Client: Which surface of the target does this minibinder cover? The target is a KTSC domain-containing protein from Alphaproteobacteria, and the binder has 67 residues.

Target sequence: MATRSPWGGSLTQKIKPNKPKNIGQAAANKALAIEALDKAFCLSITYDGLYRVVEVHTVGTTTAFRQAMSAWQVGGQSNTSAIPVWRLFCFDECFDVKLTNIPSEAPCSEYKKGAKQFRKIDREI

Starting binder: SDDDRYYRRQYIAYYYRYKLRQRQAQQNGQGDADVQQDLRDFRAFAREALERATDPRLRRAFLSVLA

This is the structural model for those sequences.
């Protein structure tokens, strides 16, 4: 049965922010984030046009069905908050993603496994 | 150690400034002198940090700046 359920999204189009997408690199970005997590190095990314250095903590599928990481931003810029700050980064919006040689200090002392933002966790610290 | 946390924070700050200006220079095709100055400052700090930092991974990071 083909259903048009309310859960599959509103029948109305939501006006989306004009964010650039990097869909073709999303899988590679996810793989790099997992490598950074596994090797305990920081990851550098560009997100919302800002260069950032982050400590990856969780990689998976969010409750909004996005492929993403939860990470502690320890360097670079943020539009809305002082550094350091917890941020969710969607891999299809990440650009110039690179593994660094900066030791990660993850996990933060307050970090708990099984973050509520994720419906499925592929890797966590 | 408190020293290692300080040196790591400073490493991140120097790394970010150098990388940001490097990207800007590549986008503009200019500014290589500023990038080289940032690298010299970063390398000078790395030499200072290696006198006191103890964490082997952090020391390896600073050594890579000098290579």
């Amino acid at each position: 049965m083909a259903t048009r359920s309310p859960w599959g999204g509103s029948l109305t189009q939501k006006i989306k922010p004009n964010k650039p997408k990097n869909i073709g690199q999303a899988a590679a970005n996810k793989a790099l984030a997992i490598e950074a997590l596994d090797k305990a190095f920081c990851l550098s990314i560009t997100y919302d046009g800002l260069y950032r250095v982050v400590e990856v903590h969780t990689v998976g599928t969010t409750t909004a069905f996005r492929q993403a990481m939860s990470a502690w931003q320890v360097g670079g810029q943020s539009n809305t908050s002082a550094i350091p700050v917890w941020r969710l980064f969607c891999f299809d919006e990440c650009f110039d993603v690179k593994l660094t040689n900066i030791p990660s200090e993850a996990p933060c002392s307050e970090y708990k496994k099984g973050a509520k933002q994720f419906r499925k966790i592929d890797r966590e610290i | 150690s408190d020293d290692d946390r300080y040196y790591r924070r400073q490493y991140i700050a120097y790394y970010y400034r150098y990388k940001l200006r490097q990207r800007q220079a590549q986008q503009n095709g200019q500014g290589d002198a500023d990038v080289q100055q940032d690298l010299r400052d970063f390398r000078a700090f790395a030499r200072e940090a290696l006198e006191r930092a103890t964490d082997p991974r952090l020391r390896r990071a600073f050594l890579s700046v000098l290579a």

Consultant: It covers a patch of strands and neighbouring loops. Its helix 1 lies across target residues Y51, V53, V74 and I102, with the acidic E55 and E105 to one side. Its helix 3 meets the target around K39 to F41 and N101 to P103. Every structure and outcome here is a model's prediction, with no experiment behind it. Each variant is compared with the incumbent, the best design so far.

Client: What does R8Q/Y11Q do to the binder's predicted affinity for the target?

Consultant: It lowers predicted affinity sharply. In helix 1, R8 forms salt bridges with target E55 and E105 and hydrogen-bonds to the backbone of P103. Binder Y11 hydrogen-bonds to target N101 and rests against I102. Glutamine supplies neither the charge nor the ring, which may be why the variant has no reliable placement.

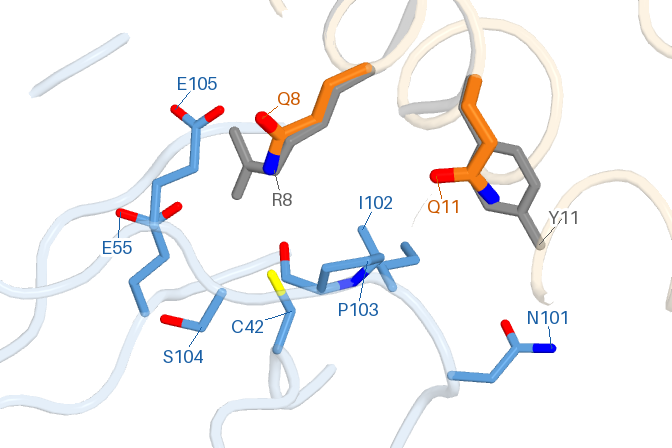
R8Q/Y11Q overlaid on the incumbent's pose, with old side chains gray, new ones orange, and target residues including E55, I102 and E105 blue. Dashes in these pictures mark polar contacts in a single prediction; the discussion ignores those that don't recur across predictions.

Client: Does K19L/R57E cost us anything in modelled binding?

Consultant: Yes, much of the predicted binding is lost. Binder K19, in helix 1, leans on target Y51. Binder R57, in helix 3, hydrogen-bonds to the target backbone at K39 and A40 and lies against A40, F41 and P103. The new contacts are uncertain, but glutamate cannot donate hydrogen bonds to backbone carbonyls as arginine can.

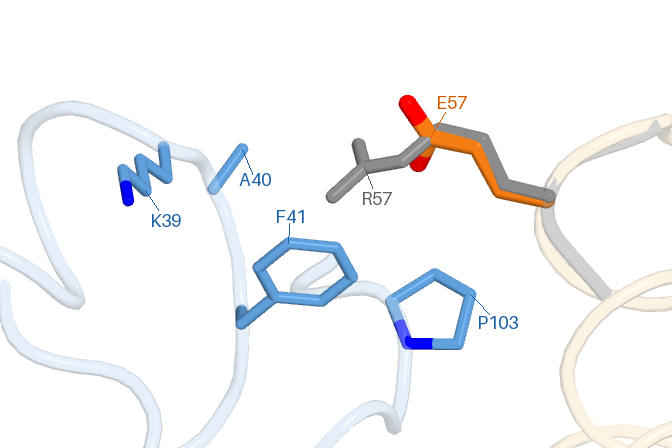
R57E overlaid on the incumbent's pose, beside target K39, A40, F41 and P103.

Client: Would K19H/A61E be expected to bind less well than the incumbent?

Consultant: Yes, far weaker binding is predicted. Binder A61, in helix 3, only grazes target N101, and a larger, charged glutamate may fit poorly there. Histidine also changes what faces target Y51. Without a dependable pose, the effects cannot be separated.

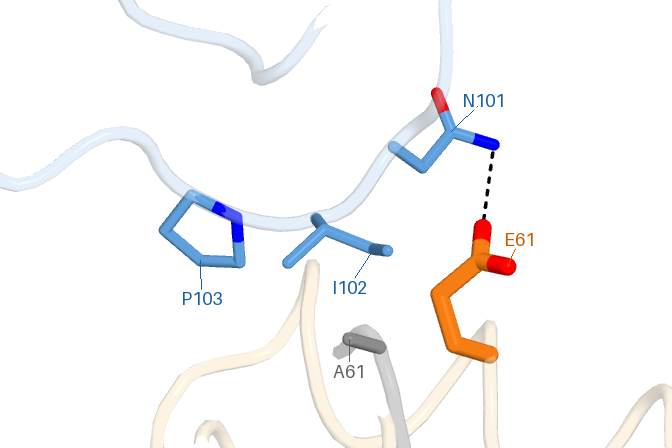
A61E with target N101, I102 and P103.

Client: What's the verdict on R8F/Y16E/A61I?

Consultant: Unfavourable, with much weaker predicted binding and no settled pose. Phenylalanine cannot form the salt bridges of binder R8. Binder Y16, in helix 1, covers target Y51, G76 and Q77 and hydrogen-bonds to Q77, so glutamate might partly bury a charge. Isoleucine adds bulk near target N101.

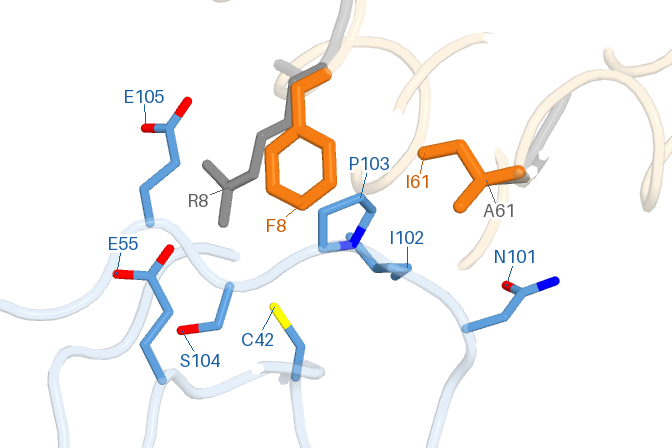
R8F and A61I overlaid on the incumbent's pose, near target E55, N101, P103 and E105.

Client: Is Y11I/R57Y predicted to be an improvement on the incumbent?

Consultant: No, a large step backward. Isoleucine keeps binder position 11 hydrophobic but may not reach target I102 as the ring does. A rigid, neutral tyrosine seems unlikely to reproduce the bonds from binder R57 to the target backbone. Both ideas are inferences, since the variant's placement is unresolved.

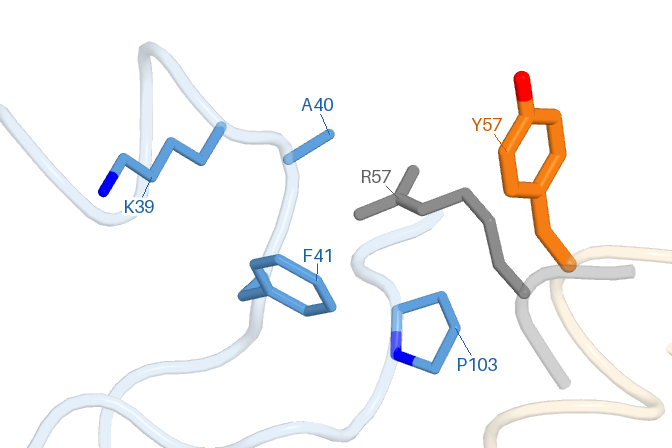
R57Y with target K39, A40, F41 and P103.

Client: Tell me whether R23D/R57H gains or loses computed affinity.

Consultant: It loses a great deal of predicted affinity. Binder R23, in helix 1, hydrogen-bonds to target T46 and pairs with D96, which aspartate would tend to repel. Histidine at binder position 57 is shorter than arginine and mostly neutral. Either could explain why no convincing pose emerges.

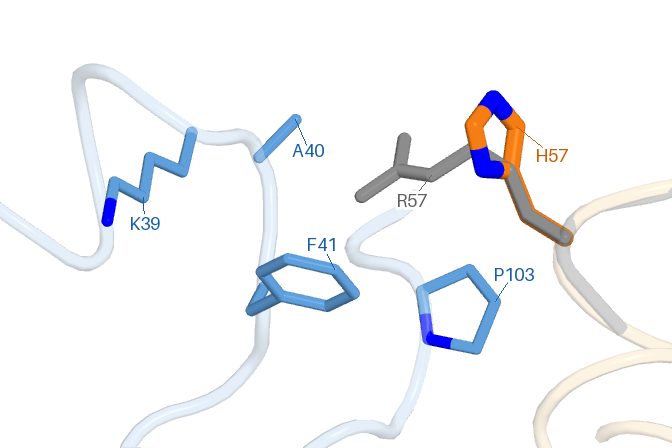
R57H overlaid on the incumbent's pose, beside target K39, A40, F41 and P103.

Client: What does Y16R/R23Q do to predicted affinity?

Consultant: It lowers computed affinity steeply, leaving the new contacts unclear. Arginine puts a flexible, charged group where the binder's ring covers target Y51 and G76. Glutamine can still hydrogen-bond, but may fall short of target T46, and it has no charge to offer D96.

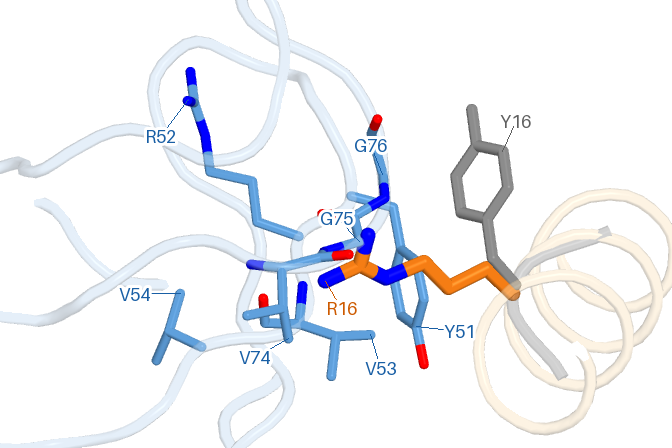
Y16R overlaid on the incumbent's pose, near target Y51, V53, G75 and G76.

Client: Does R8Y/R23Q cost us any modelled binding?

Consultant: Yes, the predicted cost is heavy. Neutral residues replace the arginines toward either end of helix 1's contact strip, and the binder has no clear position. Losing the pairing with target E55, E105 and D96 is a plausible cause.

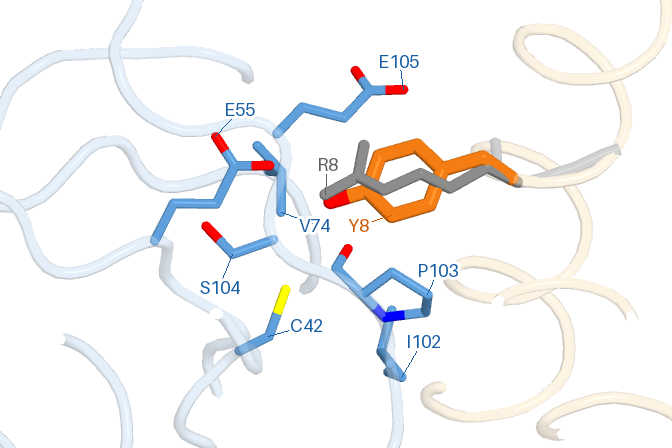
R8Y overlaid on the incumbent's pose, near target E55, P103 and E105.

Client: Is Y15V/R57L expected to bind less well?

Consultant: Yes, much weaker binding is predicted. Binder Y15, midway along helix 1, nestles against target Y51, V53 and I102, a spread that valine probably cannot span. Leucine keeps some of the nonpolar bulk of binder R57 but has no side-chain hydrogen-bond donor. No trustworthy pose shows where either ends up.

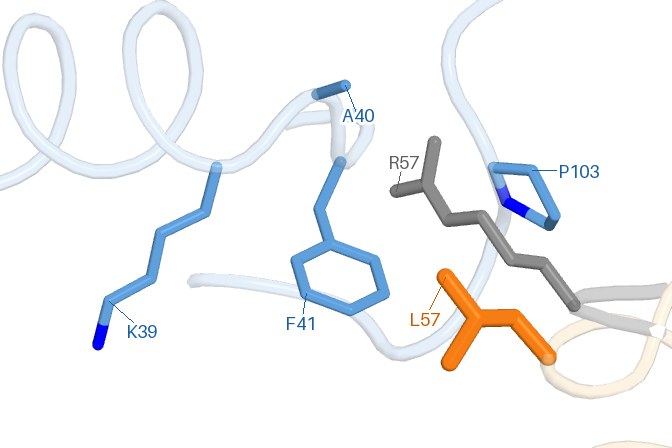
R57L with target K39, A40, F41 and P103.

Client: And the verdict on I12V/R57A/S64N?

Consultant: Strongly unfavourable for predicted binding, with the binder's placement left uncertain. Binder I12, in helix 1, sits against target V74 and I102, and valine shortens it by a carbon. In helix 3, alanine removes most of R57, while asparagine may disturb the hydrogen bond from S64 to target N101. The subtler replacements cannot be judged in this company.

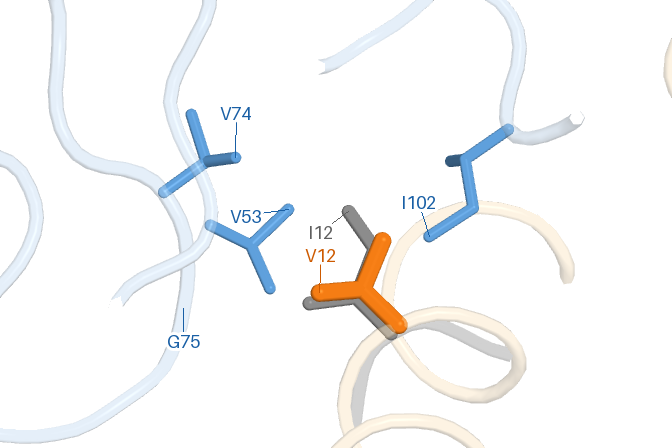
I12V overlaid on the incumbent's pose, near target V53, V74, G75 and I102.

Client: Would you let me know whether R23V/R57I is predicted to improve on the incumbent?

Consultant: No, it falls far behind. Both binder arginines reach polar partners, target T46 and D96 for one and the K39 and A40 backbone for the other. Short, branched hydrocarbons cannot make those bonds, which could account for the lack of a well-defined complex.

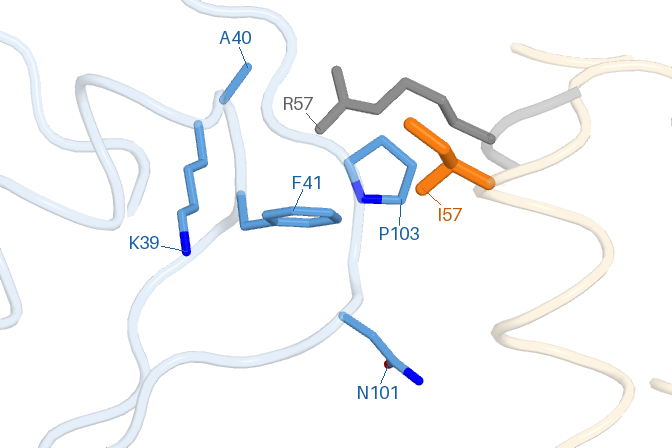
R57I with target K39, A40, F41, N101 and P103.

Client: Tell me whether R8M/K19E gains or loses predicted affinity.

Consultant: It loses modelled affinity by a wide margin, and its pose is doubtful. Methionine is long and flexible like arginine, but offers no charge to target E55 and E105. Glutamate reverses the binder's charge beside target Y51. Together they may suit this partly acidic surface poorly.

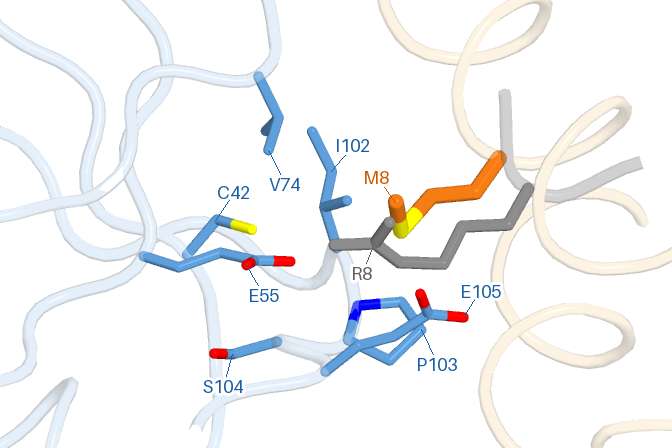
R8M with target residues including E55, P103 and E105.

Client: What does Y16K/L58M do to computed affinity?

Consultant: It lowers it greatly in the prediction. Lysine, like glutamate and arginine before it, brings a charge to where binder Y16 covers target Y51 and G76. Binder L58, in helix 3, merely brushes target P103. That makes Y16K the likelier cause, though neither a firm pose nor a single replacement confirms it.

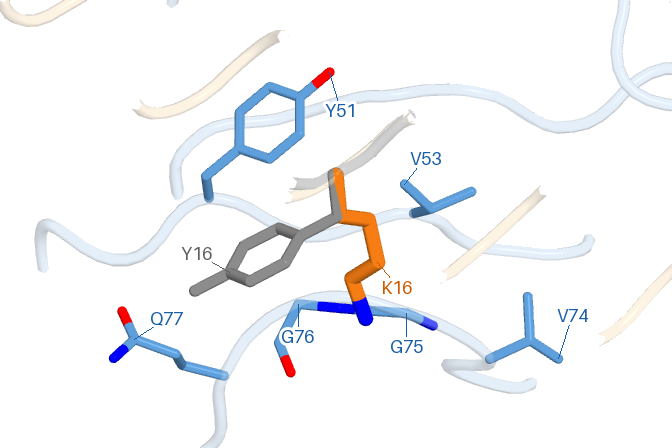
Y16K overlaid on the incumbent's pose, near target Y51, G75, G76 and Q77.

Client: Does Y15I/Y16F/R57I cost us anything?

Consultant: Yes, a great deal of predicted binding, so the starting design remains the incumbent. The binder gives up the Y15 ring against target Y51, V53 and I102, the Y16 hydroxyl near target Q77, and the R57 bonds to the target backbone. The new arrangement is unresolved, and the mild Y16F may simply be a bystander.

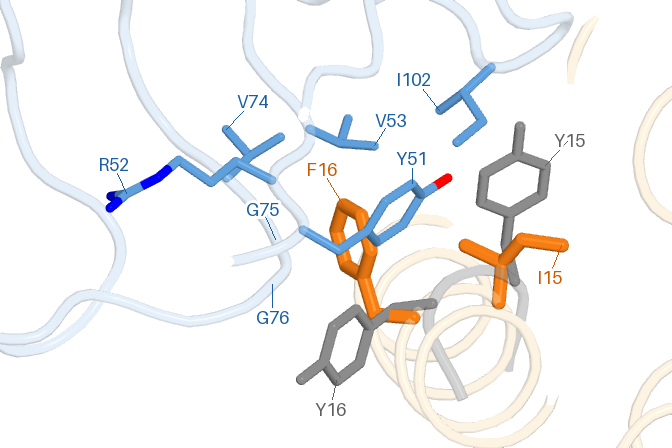
Y15I and Y16F with target residues including Y51, V53, G76 and I102.

Client: Would R5H/K19N be expected to bind less well than the incumbent?

Consultant: No, far better binding is predicted, and this variant becomes the incumbent. Early in helix 1, R5 hardly reaches target E105, whereas H5 hydrogen-bonds to it. Binder N19 stays against target Y51, as the lysine does.

Neighbouring contacts shift too. Binder Y16 gains a hydrogen bond to the target's Y51 backbone and contact with G75, while no longer resting on Q77. Binder L20 now meets target Y51. The shorter asparagine may let the helix settle more snugly, but either replacement could be responsible for the gain.

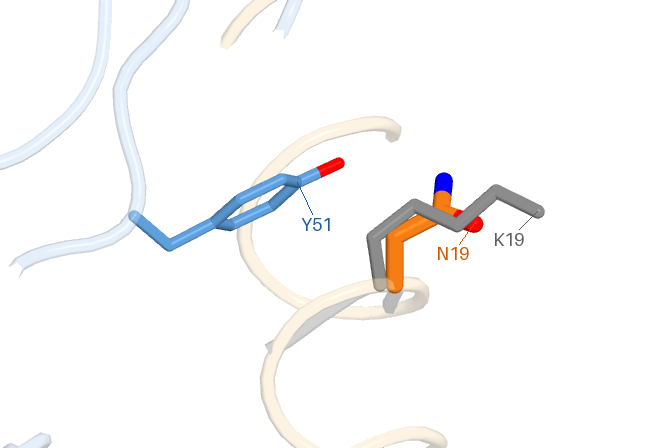
K19N beside target Y51, with the previous binder overlaid on the new pose.

Client: What's the verdict on adding Y11F/Y16V/D38A?

Consultant: Favourable: predicted binding improves, and all three replacements carry forward. Binder F11 keeps the ring against target I102 but loses the hydrogen bond to N101. Binder V16 still covers target Y51, G75 and G76, without the backbone hydrogen bond. Binder position 38, in helix 2, has no lasting contact with the target as aspartate or alanine.

Elsewhere, binder L20 gains contact with target Q77, and binder Y15 leaves target V53. Binder R23 trades its salt bridge with target D96 for a hydrogen bond to the G49 backbone. This mix of gains and losses doesn't clearly explain the improvement. Nonpolar packing may suffice at positions 11 and 16, and alanine may steady helix 2.

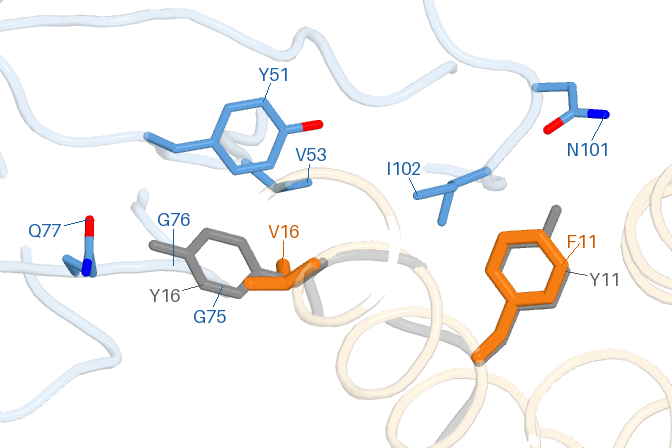
Y11F and Y16V with target residues including Y51, G75, G76, N101 and I102.

Client: Is H5R/N19H predicted to improve on that incumbent?

Consultant: No, they are roughly equal, so the incumbent stays. Restoring binder R5 gives up the hydrogen bond to target E105, while binder H19 rests on target Y51 as asparagine does. The H5 bond therefore looks dispensable, unless H19 compensates for it. Tolerance of H19 also casts suspicion on A61E in K19H/A61E, although the surrounding sequence differs.

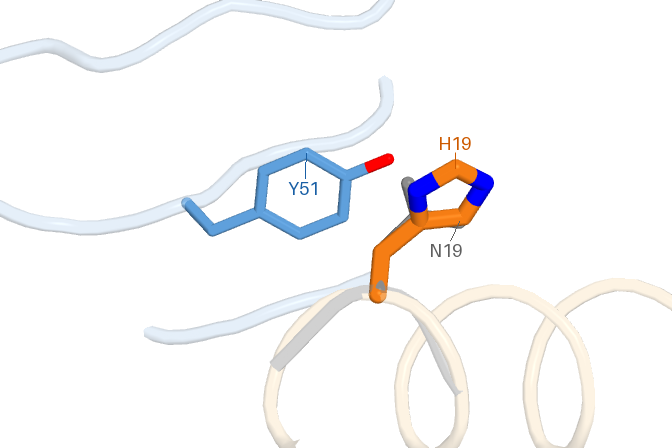
N19H beside target Y51.

Client: Which design comes out best overall?

Consultant: The one carrying R5H/Y11F/Y16V/K19N/D38A. It is predicted to bind far better than the start, and its interface is modelled with confidence.

Final binder: SDDDHYYRRQFIAYYVRYNLRQRQAQQNGQGDADVQQALRDFRAFAREALERATDPRLRRAFLSVLA

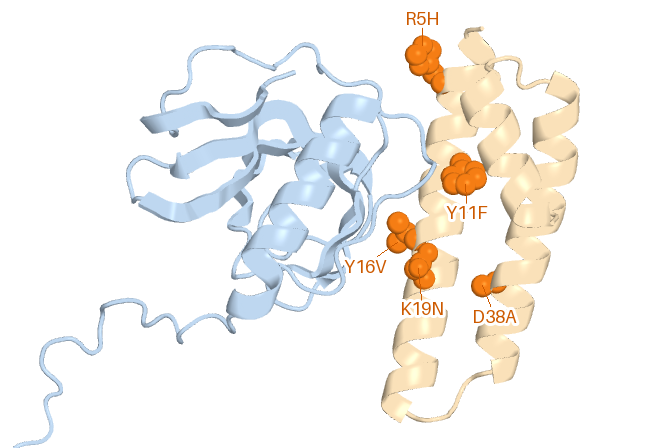
The whole final complex, with the target pale blue, the binder pale orange and side chains that differ from the start as orange spheres.

Client: So what does this target want from a binder?

Consultant: The predictions favour a nonpolar strip on helix 1, bordered by arginines. Binder F11, I12 and Y15 gather around target I102, with I12 also touching target V74 and Y15 touching target T100. Rings at 11 and 15 look worth keeping. Binder V16 and L20 provide aliphatic cover for target Y51 and the stretch from G75 to Q77. Asparagine or histidine can serve at binder position 19, and histidine or arginine at 5, at least in the pairings tried.

Around that strip, they favour arginine at binder position 8 for target E55 and E105, at 23 for target T46 and the G49 backbone, and at 57 for the target's K39 and A40 backbone. Helix 3 also places L58 on target P103, and the small A61 and S64 beside target N101.

They argue against replacing those arginines, putting a charge at binder position 16, shrinking Y15 or enlarging A61. Every variant combines replacements, so these preferences are inferred from recurring patterns, with no single residue's contribution isolated.